# Minibinder edits against antibiotic biosynthesis monooxygenase

The target is antibiotic biosynthesis monooxygenase from Actinomycetes.

Target sequence: MGAATQPFRVMLRMQIKPGMEQDFEKVWRDVGASVTSHPANLGQWLSRSLDEEGVYYIVSDWVDEPRFREFETSRRHLDHRRHLHPYRSDGSMTTMTVVAHLTADPDAPATHRDWEAVK

Starting binder sequence: EEEEEEDDDYAIVYFTINGKEYTLILFEEDNGSYYIYIRSKNNGYFFFDAEDPESLLEILKKVFSDLGDEAGKLFLYYLLRYAIRRLRRRRRR

A model of the two together, with the target as the first chain:
């Protein structure tokens, strides 16, 4: 395993105002593209909760915490994040270090039958 | 360059309460209201709209109710005044 550093992961949970979900997703694609243009950003995901009405999660991966903190308070980010403010009623943030990442095995010789549920 | 502060519609304040570090970002919105983002170093943040500085102070008091009445209230008052002062443009019109 060649990883010298462990990614810094930010997970944001957001309550979106009722009726504004589709517009929020559209605006997020624009704001999110600005985030992924940052050289220290390793990518991000927007997910809609299936269990909680109007709740969304962002998972955003960064090379390390210091570069995320610099980004978080950068003028470019502050200007772009304001576009999301009208859609959110509240939210929370959790941070973590990614300690392991296992990717799909492109050489795995598996079929659907091998993984059928036991019934 | 010296224009980092001149036309900003936001102020960033770093502070410590009871050994815990916080970042506060205060935005002045186009309609003259305020939006505030507060988080600790690792987690926890809040989104709030407020019409005026008194409303912001009440929000901050509620957020930091665990701080104790005397030191927390006075600190929050000066924190808010400092943040709003940072929002002021340098008379650019």
């Amino acid at each position: 395993m060649g990883a010298a550093t462990q990614p810094f992961r930010v997970m944001l949970r957001m309550q979106i105002k009722p009726g504004m979900e589709q517009d929020f997703e559209k605006v997020w694609r624009d704001v999110g593209a600005s985030v992924t243009s940052h050289p220290a950003n390793l990518g991000q995901w927007l997910s809609r909760s299936l269990d909680e009405e109007g709740v969304y999660y962002i998972v955003s991966d960064w090379v390390d915490e210091p570069r995320f903190r610099e980004f978080e308070t950068s003028r470019r980010h502050l200007d772009h994040r304001r576009h999301l403010h009208p859609y959110r009623s509240d939210g929370s943030m959790t941070t973590m270090t990614v300690v392991a990442h296992l990717t799909a095995d492109p050489d795995a010789p598996a079929t659907h039958r091998d993984w059928e549920a036991v019934k | 360059e010296e224009e980092e502060e001149e036309d900003d519609d936001y102020a960033i304040v770093y502070f410590t309460i009871n050994g815990k570090e916080y970042t506060l970002i205060l935005f002045e919105e186009d309609n003259g209201s305020y939006y505030i983002y507060i988080r600790s170093k690792n987690n926890g943040y809040f989104f709030f709209d407020a019409e005026d500085p008194e409303s912001l102070l009440e929000i901050l008091k509620k957020v930091f109710s665990d701080l104790g009445d005397e030191a927390g209230k006075l600190f929050l008052y000066y924190l808010l005044r400092y943040a709003i002062r940072r929002l002021r443009r340098r008379r650019r019109r």

Every structure and binding outcome here is computed, and none has been measured.

1. Y35L is predicted to render the binder less sticky toward the target. Y35, on binder strand 3, rests against H85 in a target helix. The leucine variant has no reliable placement, so its contacts are unknown, but a flat aromatic ring plausibly suits the histidine better than a branched aliphatic group does. The starting binder remains the best design so far.

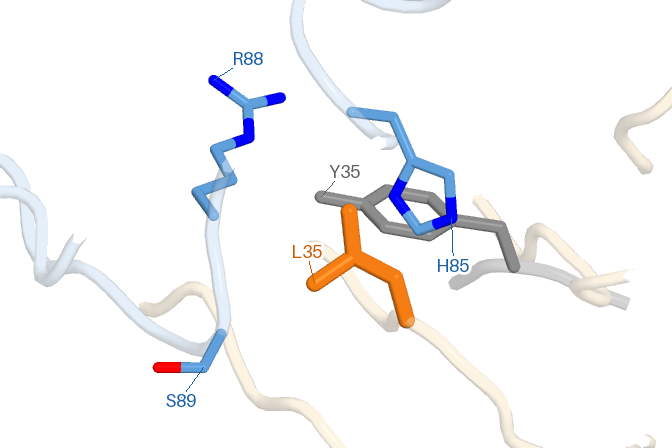
Y35L with target H85, R88 and S89, showing the old side chain in gray, the new one in orange and target residues in blue. Dashes in these pictures mark polar contacts in a single prediction; some don't hold up in repeat predictions, and the text doesn't count them.

2. Within the binder, the R39L edit decreases predicted affinity for the target. R39, on strand 3, forms a salt bridge with target E72 while lying close to the like-charged target R69. Leucine removes both the attraction and the repulsion, and the variant cannot be placed with confidence. The salt bridge may be worth more than the repulsion costs. R39 stays.

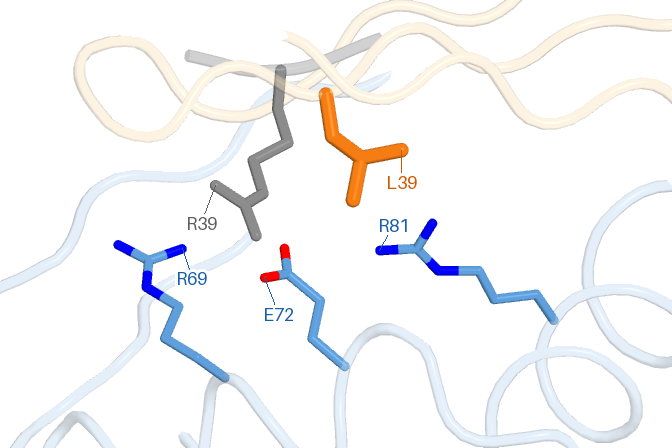
R39L with target R69, E72 and R81.

3. For the E29R variant, binding to the target is expected to deteriorate. E29, on binder strand 2, only grazes target R82 and H85, and no dependable complex emerges with arginine. Such light contact explains little, although a positive charge near R82 could be repelled. The edit is dropped.

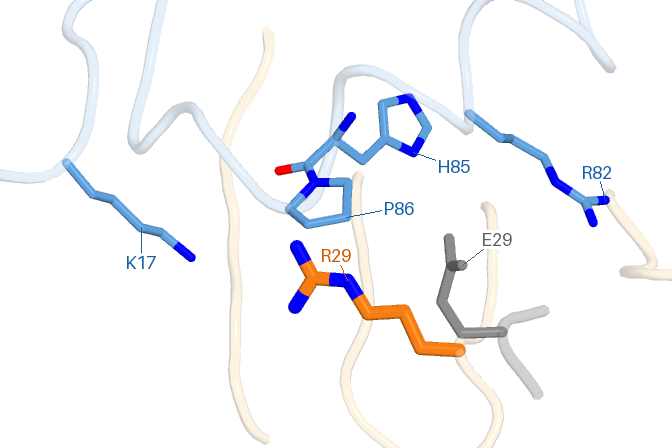
E29R with target K17, R82, H85 and P86.

4. D9Y makes the modelled binder less sticky toward the target. D9 sits in a binder loop, lying against target R82 and forming a salt bridge with it. How the tyrosine variant docks is uncertain. It lacks the charge, but the trouble could instead be fitting a bulky ring into this loop. The edit is not kept.

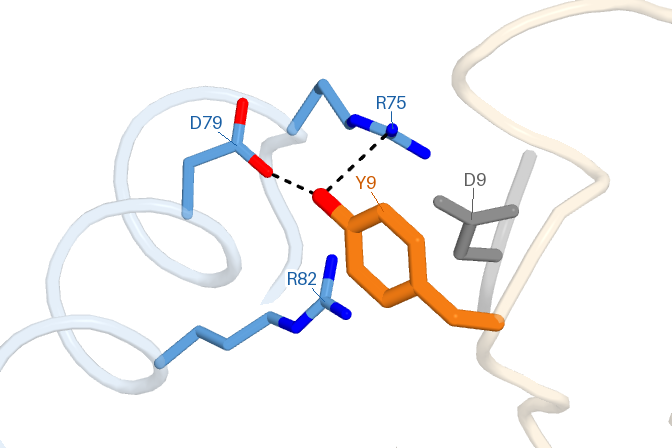
D9Y with target R75, D79 and R82.

5. The D9G edit increases the binder's predicted affinity for the target. Glycine gives up the salt bridge and hardly reaches target R82, but neighboring binder D8 gains a backbone hydrogen bond to that arginine. A small, flexible residue may let the loop settle in a way that aspartate and tyrosine do not. The D9G variant becomes the best design so far.

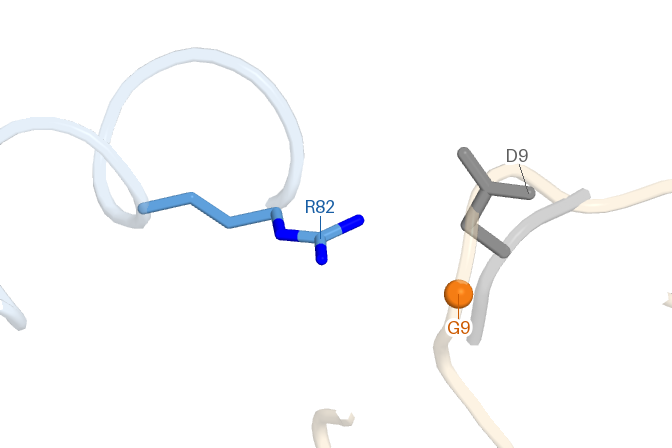
D9G with target R82.

6. With D49Y, computed binding to the target deteriorates. D49, on binder strand 4, pairs its charge with K17 in a target loop. The tyrosine variant yields no trustworthy arrangement, so this trial cannot separate the effect of added bulk from that of the missing charge. D49 is retained.

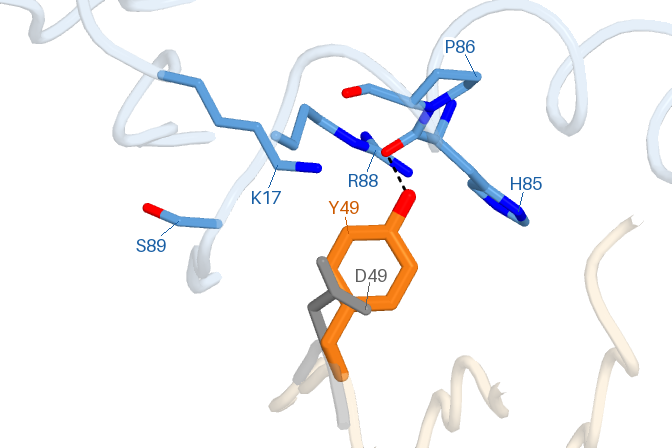
D49Y with target K17, H85, P86, R88 and S89.

7. Y45N is predicted to leave the binder less sticky toward the target. In the best design so far, Y45 on strand 4 only brushes target S92, and the asparagine variant's position is unresolved. The contacts do not explain the loss, though asparagine is generally less suited to a β-strand than tyrosine. Y45 stays.

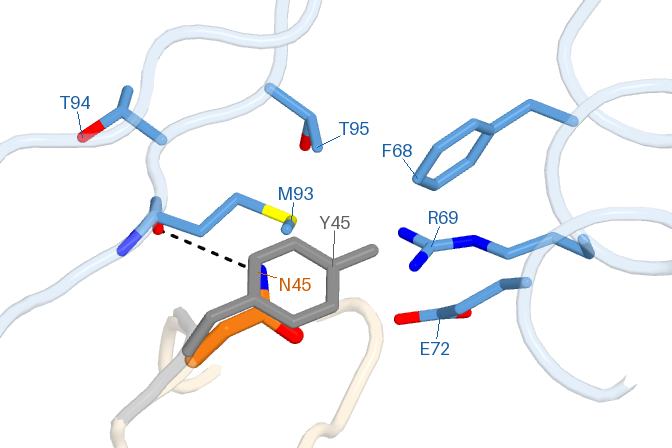
Y45N with target F68, R69, E72, M93, T94 and T95.

8. Within the binder, the F27Y edit increases computed affinity for the target. F27, on strand 2, nestles among the target's helical residues L78, R81, R82 and H85. Tyrosine still lies against R82 and H85 and adds hydrogen bonds to R81 and the backbone of L78, suggesting that its hydroxyl satisfies polar groups that phenylalanine cannot. Nearby, binder Y35 gains a hydrogen bond to the backbone of target R88. Binder Y37 trades its hydrogen bond to target E72 for one to H85 and comes to rest on R81. F27Y is carried forward with D9G.

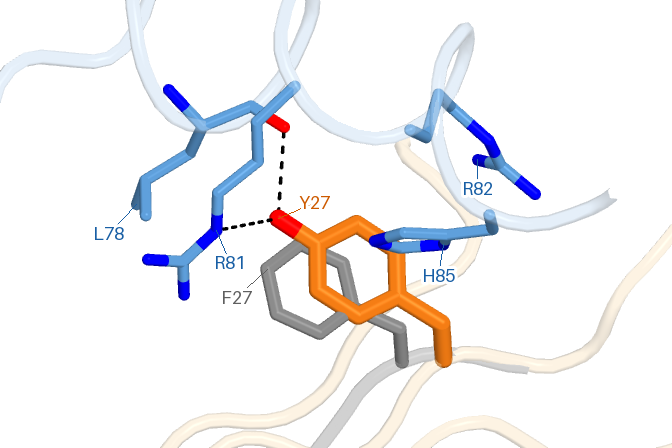
F27Y with target L78, R81, R82 and H85.

9. For E29R on this updated binder, predicted binding deteriorates sharply. Binder E29 now forms a salt bridge with target R82 and both touches and hydrogen-bonds to target H85. Arginine again gives no reliable complex. The charge reversal now has established interactions to disrupt, which may explain a larger penalty than in trial 3. E29 stays.

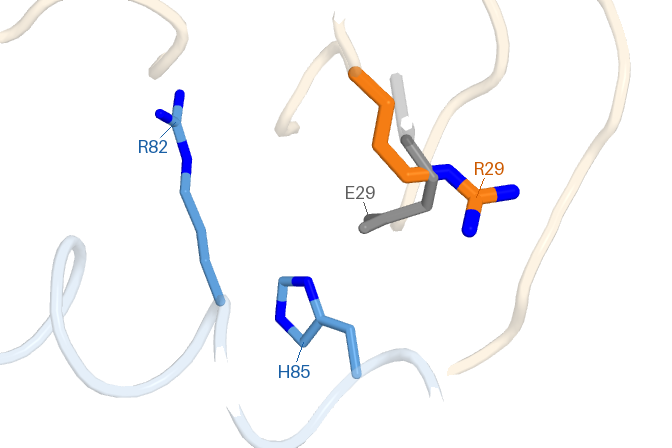
E29R with target R82 and H85.

10. I25M renders the binder far less sticky toward the target in the prediction. I25, on binder strand 2, makes only glancing contact with target L78 and R81, and the methionine variant cannot be placed reliably. The longer side chain might crowd the neighboring interface, but the contacts do not establish a cause. The edit is discarded.

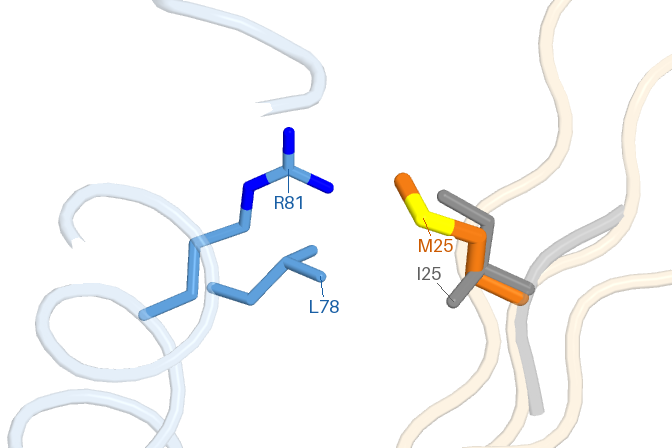
I25M with target L78 and R81.

11. The Y45V edit greatly decreases the binder's expected affinity for the target. Binder Y45 now lies against target M93, and their backbones hydrogen-bond, joining strand 4 to a target strand. Valine gives no convincing bound structure even though it favors strands. Since asparagine also fares poorly, the position appears to benefit from tyrosine's broad ring, which is kept.

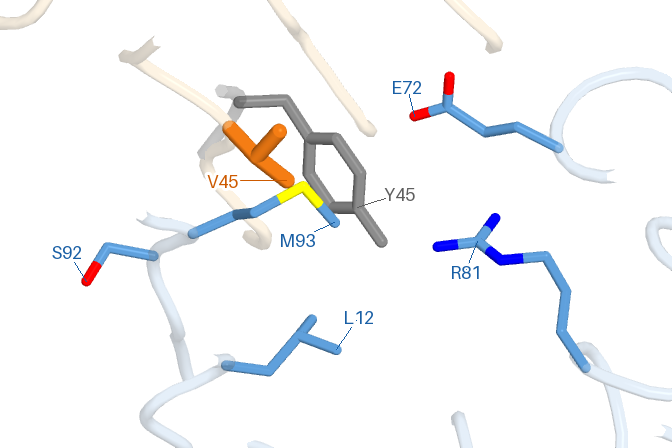
Y45V with target L12, E72, R81, S92 and M93.

12. For the F47K variant, modelled binding deteriorates greatly. F47, on binder strand 4, covers target R88, D90 and G91 and pairs its backbone with G91. Lysine merely skims target S89 and D90, forming no salt bridge. Binder K41 and N42 gain backbone hydrogen bonds to target R69 and T95, respectively, but binder Y27, Y35 and Y37 lose hydrogen bonds to target R81, the R88 backbone and H85. The ring seems to steady the wider interface by lying over the surface that glycine leaves open. F47 stays.

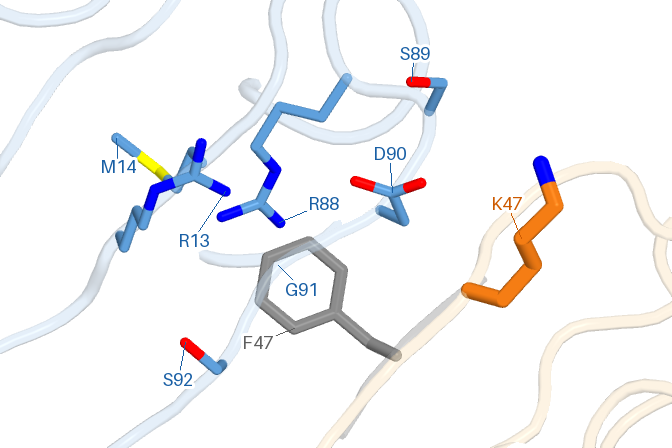
F47K with target R88, S89, D90, G91 and S92.

13. F47V is predicted to make the binder much less sticky toward the target. Valine also loses the pairing with target G91 and scarcely meets S89 and D90. The binder shifts, gaining hydrogen bonds to target E72, R69 and T95. It loses the hydrogen bonds from Y27 to target R81 and from Y35 to the target R88 backbone, along with E29's salt bridge to target R82. Hydrophobicity alone appears insufficient without the ring's size and flatness, and the edit is dropped.

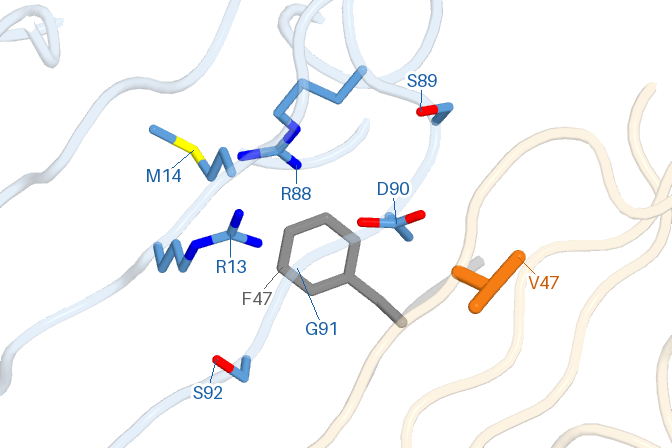
F47V with target R88, S89, D90, G91 and S92.

14. Within the binder, the Y37D edit sharply decreases predicted affinity. Y37, on strand 3, leans on target R81 and H85 and hydrogen-bonds to H85 and R88. Aspartate replaces all this with a salt bridge to R81. Binder Y27 and Y35 lose hydrogen bonds, and binder R39 now sits near the like charge of target R81 instead of R69. The new charge pair apparently cannot repay the disrupted network, so Y37 stays.

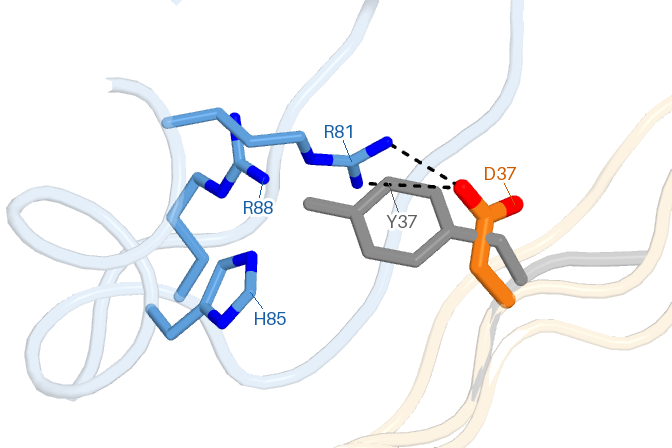
Y37D with target R81, H85 and R88.

15. With Y37W, binding to the target is expected to deteriorate. Tryptophan presses against target R81 and M93 but makes none of the tyrosine's hydrogen bonds. Binder I12 and I25 gain contact with target L78, while binder Y35 loses its hydrogen bonding to target R88 and binder D49 its backbone pairing with target S89. The loss is smaller than with aspartate, suggesting that a ring helps but that tyrosine's shape and hydroxyl matter too. The edit is not kept.

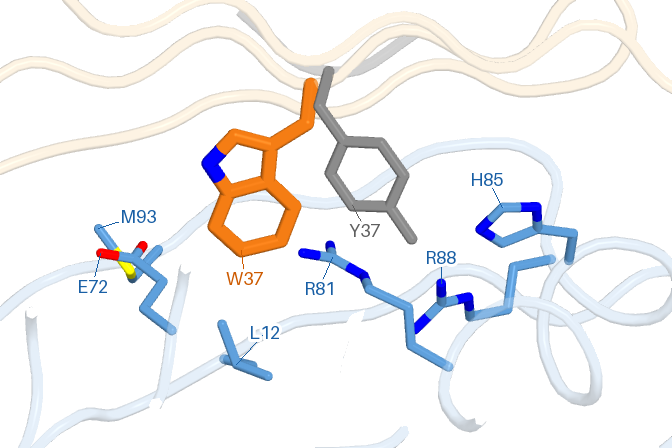
Y37W with target R81, H85, R88 and M93.

16. I25T renders the modelled binder stickier toward the target. Isoleucine lightly touches target L78 and R81, whereas threonine grazes only R81, and binder F47 gains contact with target S92. These small differences do not clearly explain the gain. Taken with I25M, they suggest that a smaller, more polar residue that still favors a strand fits better beside R81. I25T joins the best design so far.

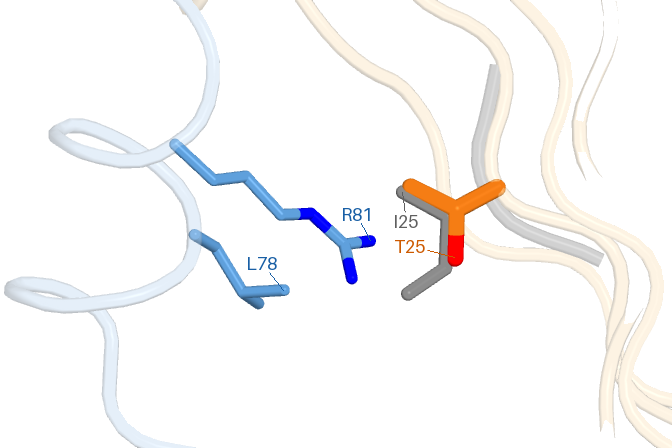
I25T with target L78 and R81.

17. The Y35V edit greatly decreases the binder's computed affinity for the target. Valine keeps contact with target H85 but cannot reproduce tyrosine's hydrogen bonds to the side chain and backbone of target R88. Binder E29 also loses its salt bridge to target R82, and binder F47 its contact with target S92. As with leucine, an aliphatic group seems a poor substitute for tyrosine's reach and polarity. Y35 stays.

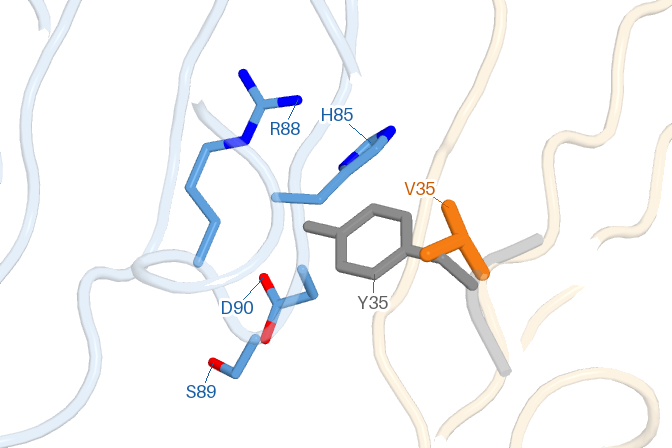
Y35V with target H85, R88, S89 and D90.

18. For the D7A variant, predicted binding persists about unchanged. D7, in a binder loop, has no consistent contact with the target, and alanine only brushes target R75 and D79. This side chain appears to contribute little. With no clear gain, the edit is not carried forward.

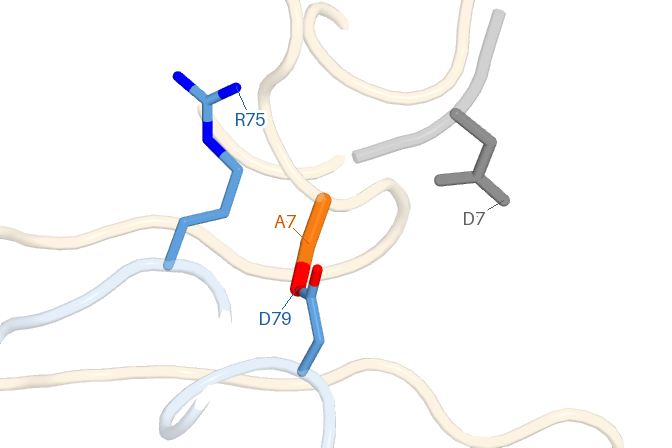
D7A with target R75 and D79, the old binder laid onto the new pose.

19. D49A is predicted to leave the binder about as sticky toward the target as before. Alanine loses the salt bridge to target K17 but still rests on target S89 and pairs with its backbone. The strand pairing therefore seems more important than the charge, and the D49Y loss more likely reflects bulk. The best design so far keeps D49.

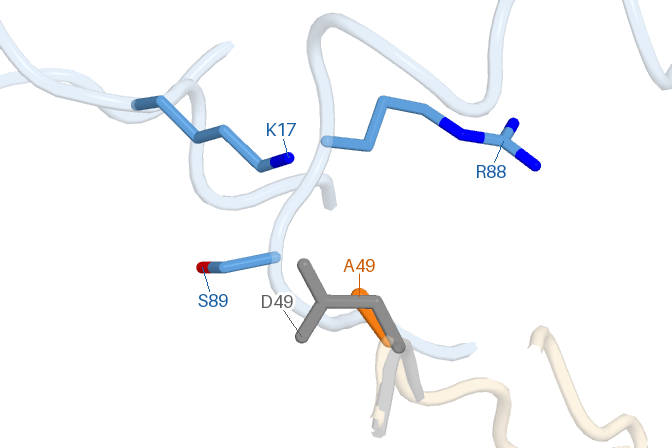
D49A with target K17, R88 and S89.

The best design overall carries D9G, I25T and F27Y. It is predicted to bind far better than the starting binder, and its interface is modelled with confidence.

Final binder sequence: EEEEEEDDGYAIVYFTINGKEYTLTLYEEDNGSYYIYIRSKNNGYFFFDAEDPESLLEILKKVFSDLGDEAGKLFLYYLLRYAIRRLRRRRRR

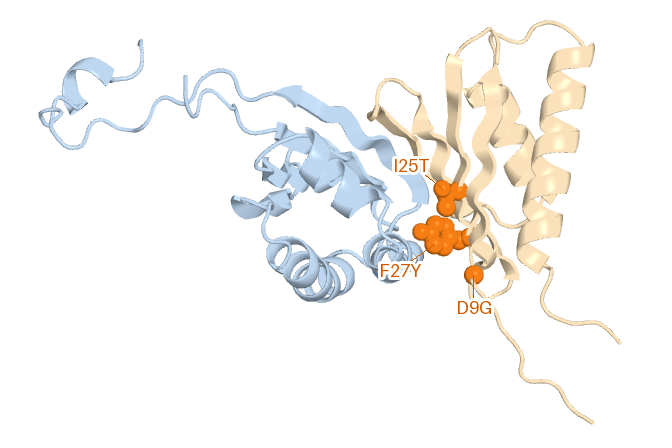
The final complex, with the target in pale blue, the binder in pale orange and the side chains that differ from the start as orange spheres.

The predictions favor a binder that engages both the target's helical patch from L78 to H85 and its strand from S89 to M93. Against the helix and the adjoining R88, they favor tyrosines at binder positions 27, 35 and 37, which combine ring contact with hydrogen bonding. Glutamate at binder position 29 complements target R82, and arginine at 39 complements target E72. Along the target strand, binder positions 45, 47 and 49 supply backbone pairing, with tyrosine preferred at 45, phenylalanine at 47, and a small residue such as aspartate or alanine at 49.

At the margins, the predictions favor glycine at binder position 9 and threonine at 25, and accept aspartate or alanine at 7. They disfavor bulk at 9 and 49, a longer side chain at 25, a positive charge at 29, and replacing the rings at 35, 37, 45 or 47 with nonaromatic groups. Salt bridges are best judged individually: those from binder positions 9 and 49 appear dispensable, and a new one at 37 does not make up for the tyrosine it replaces.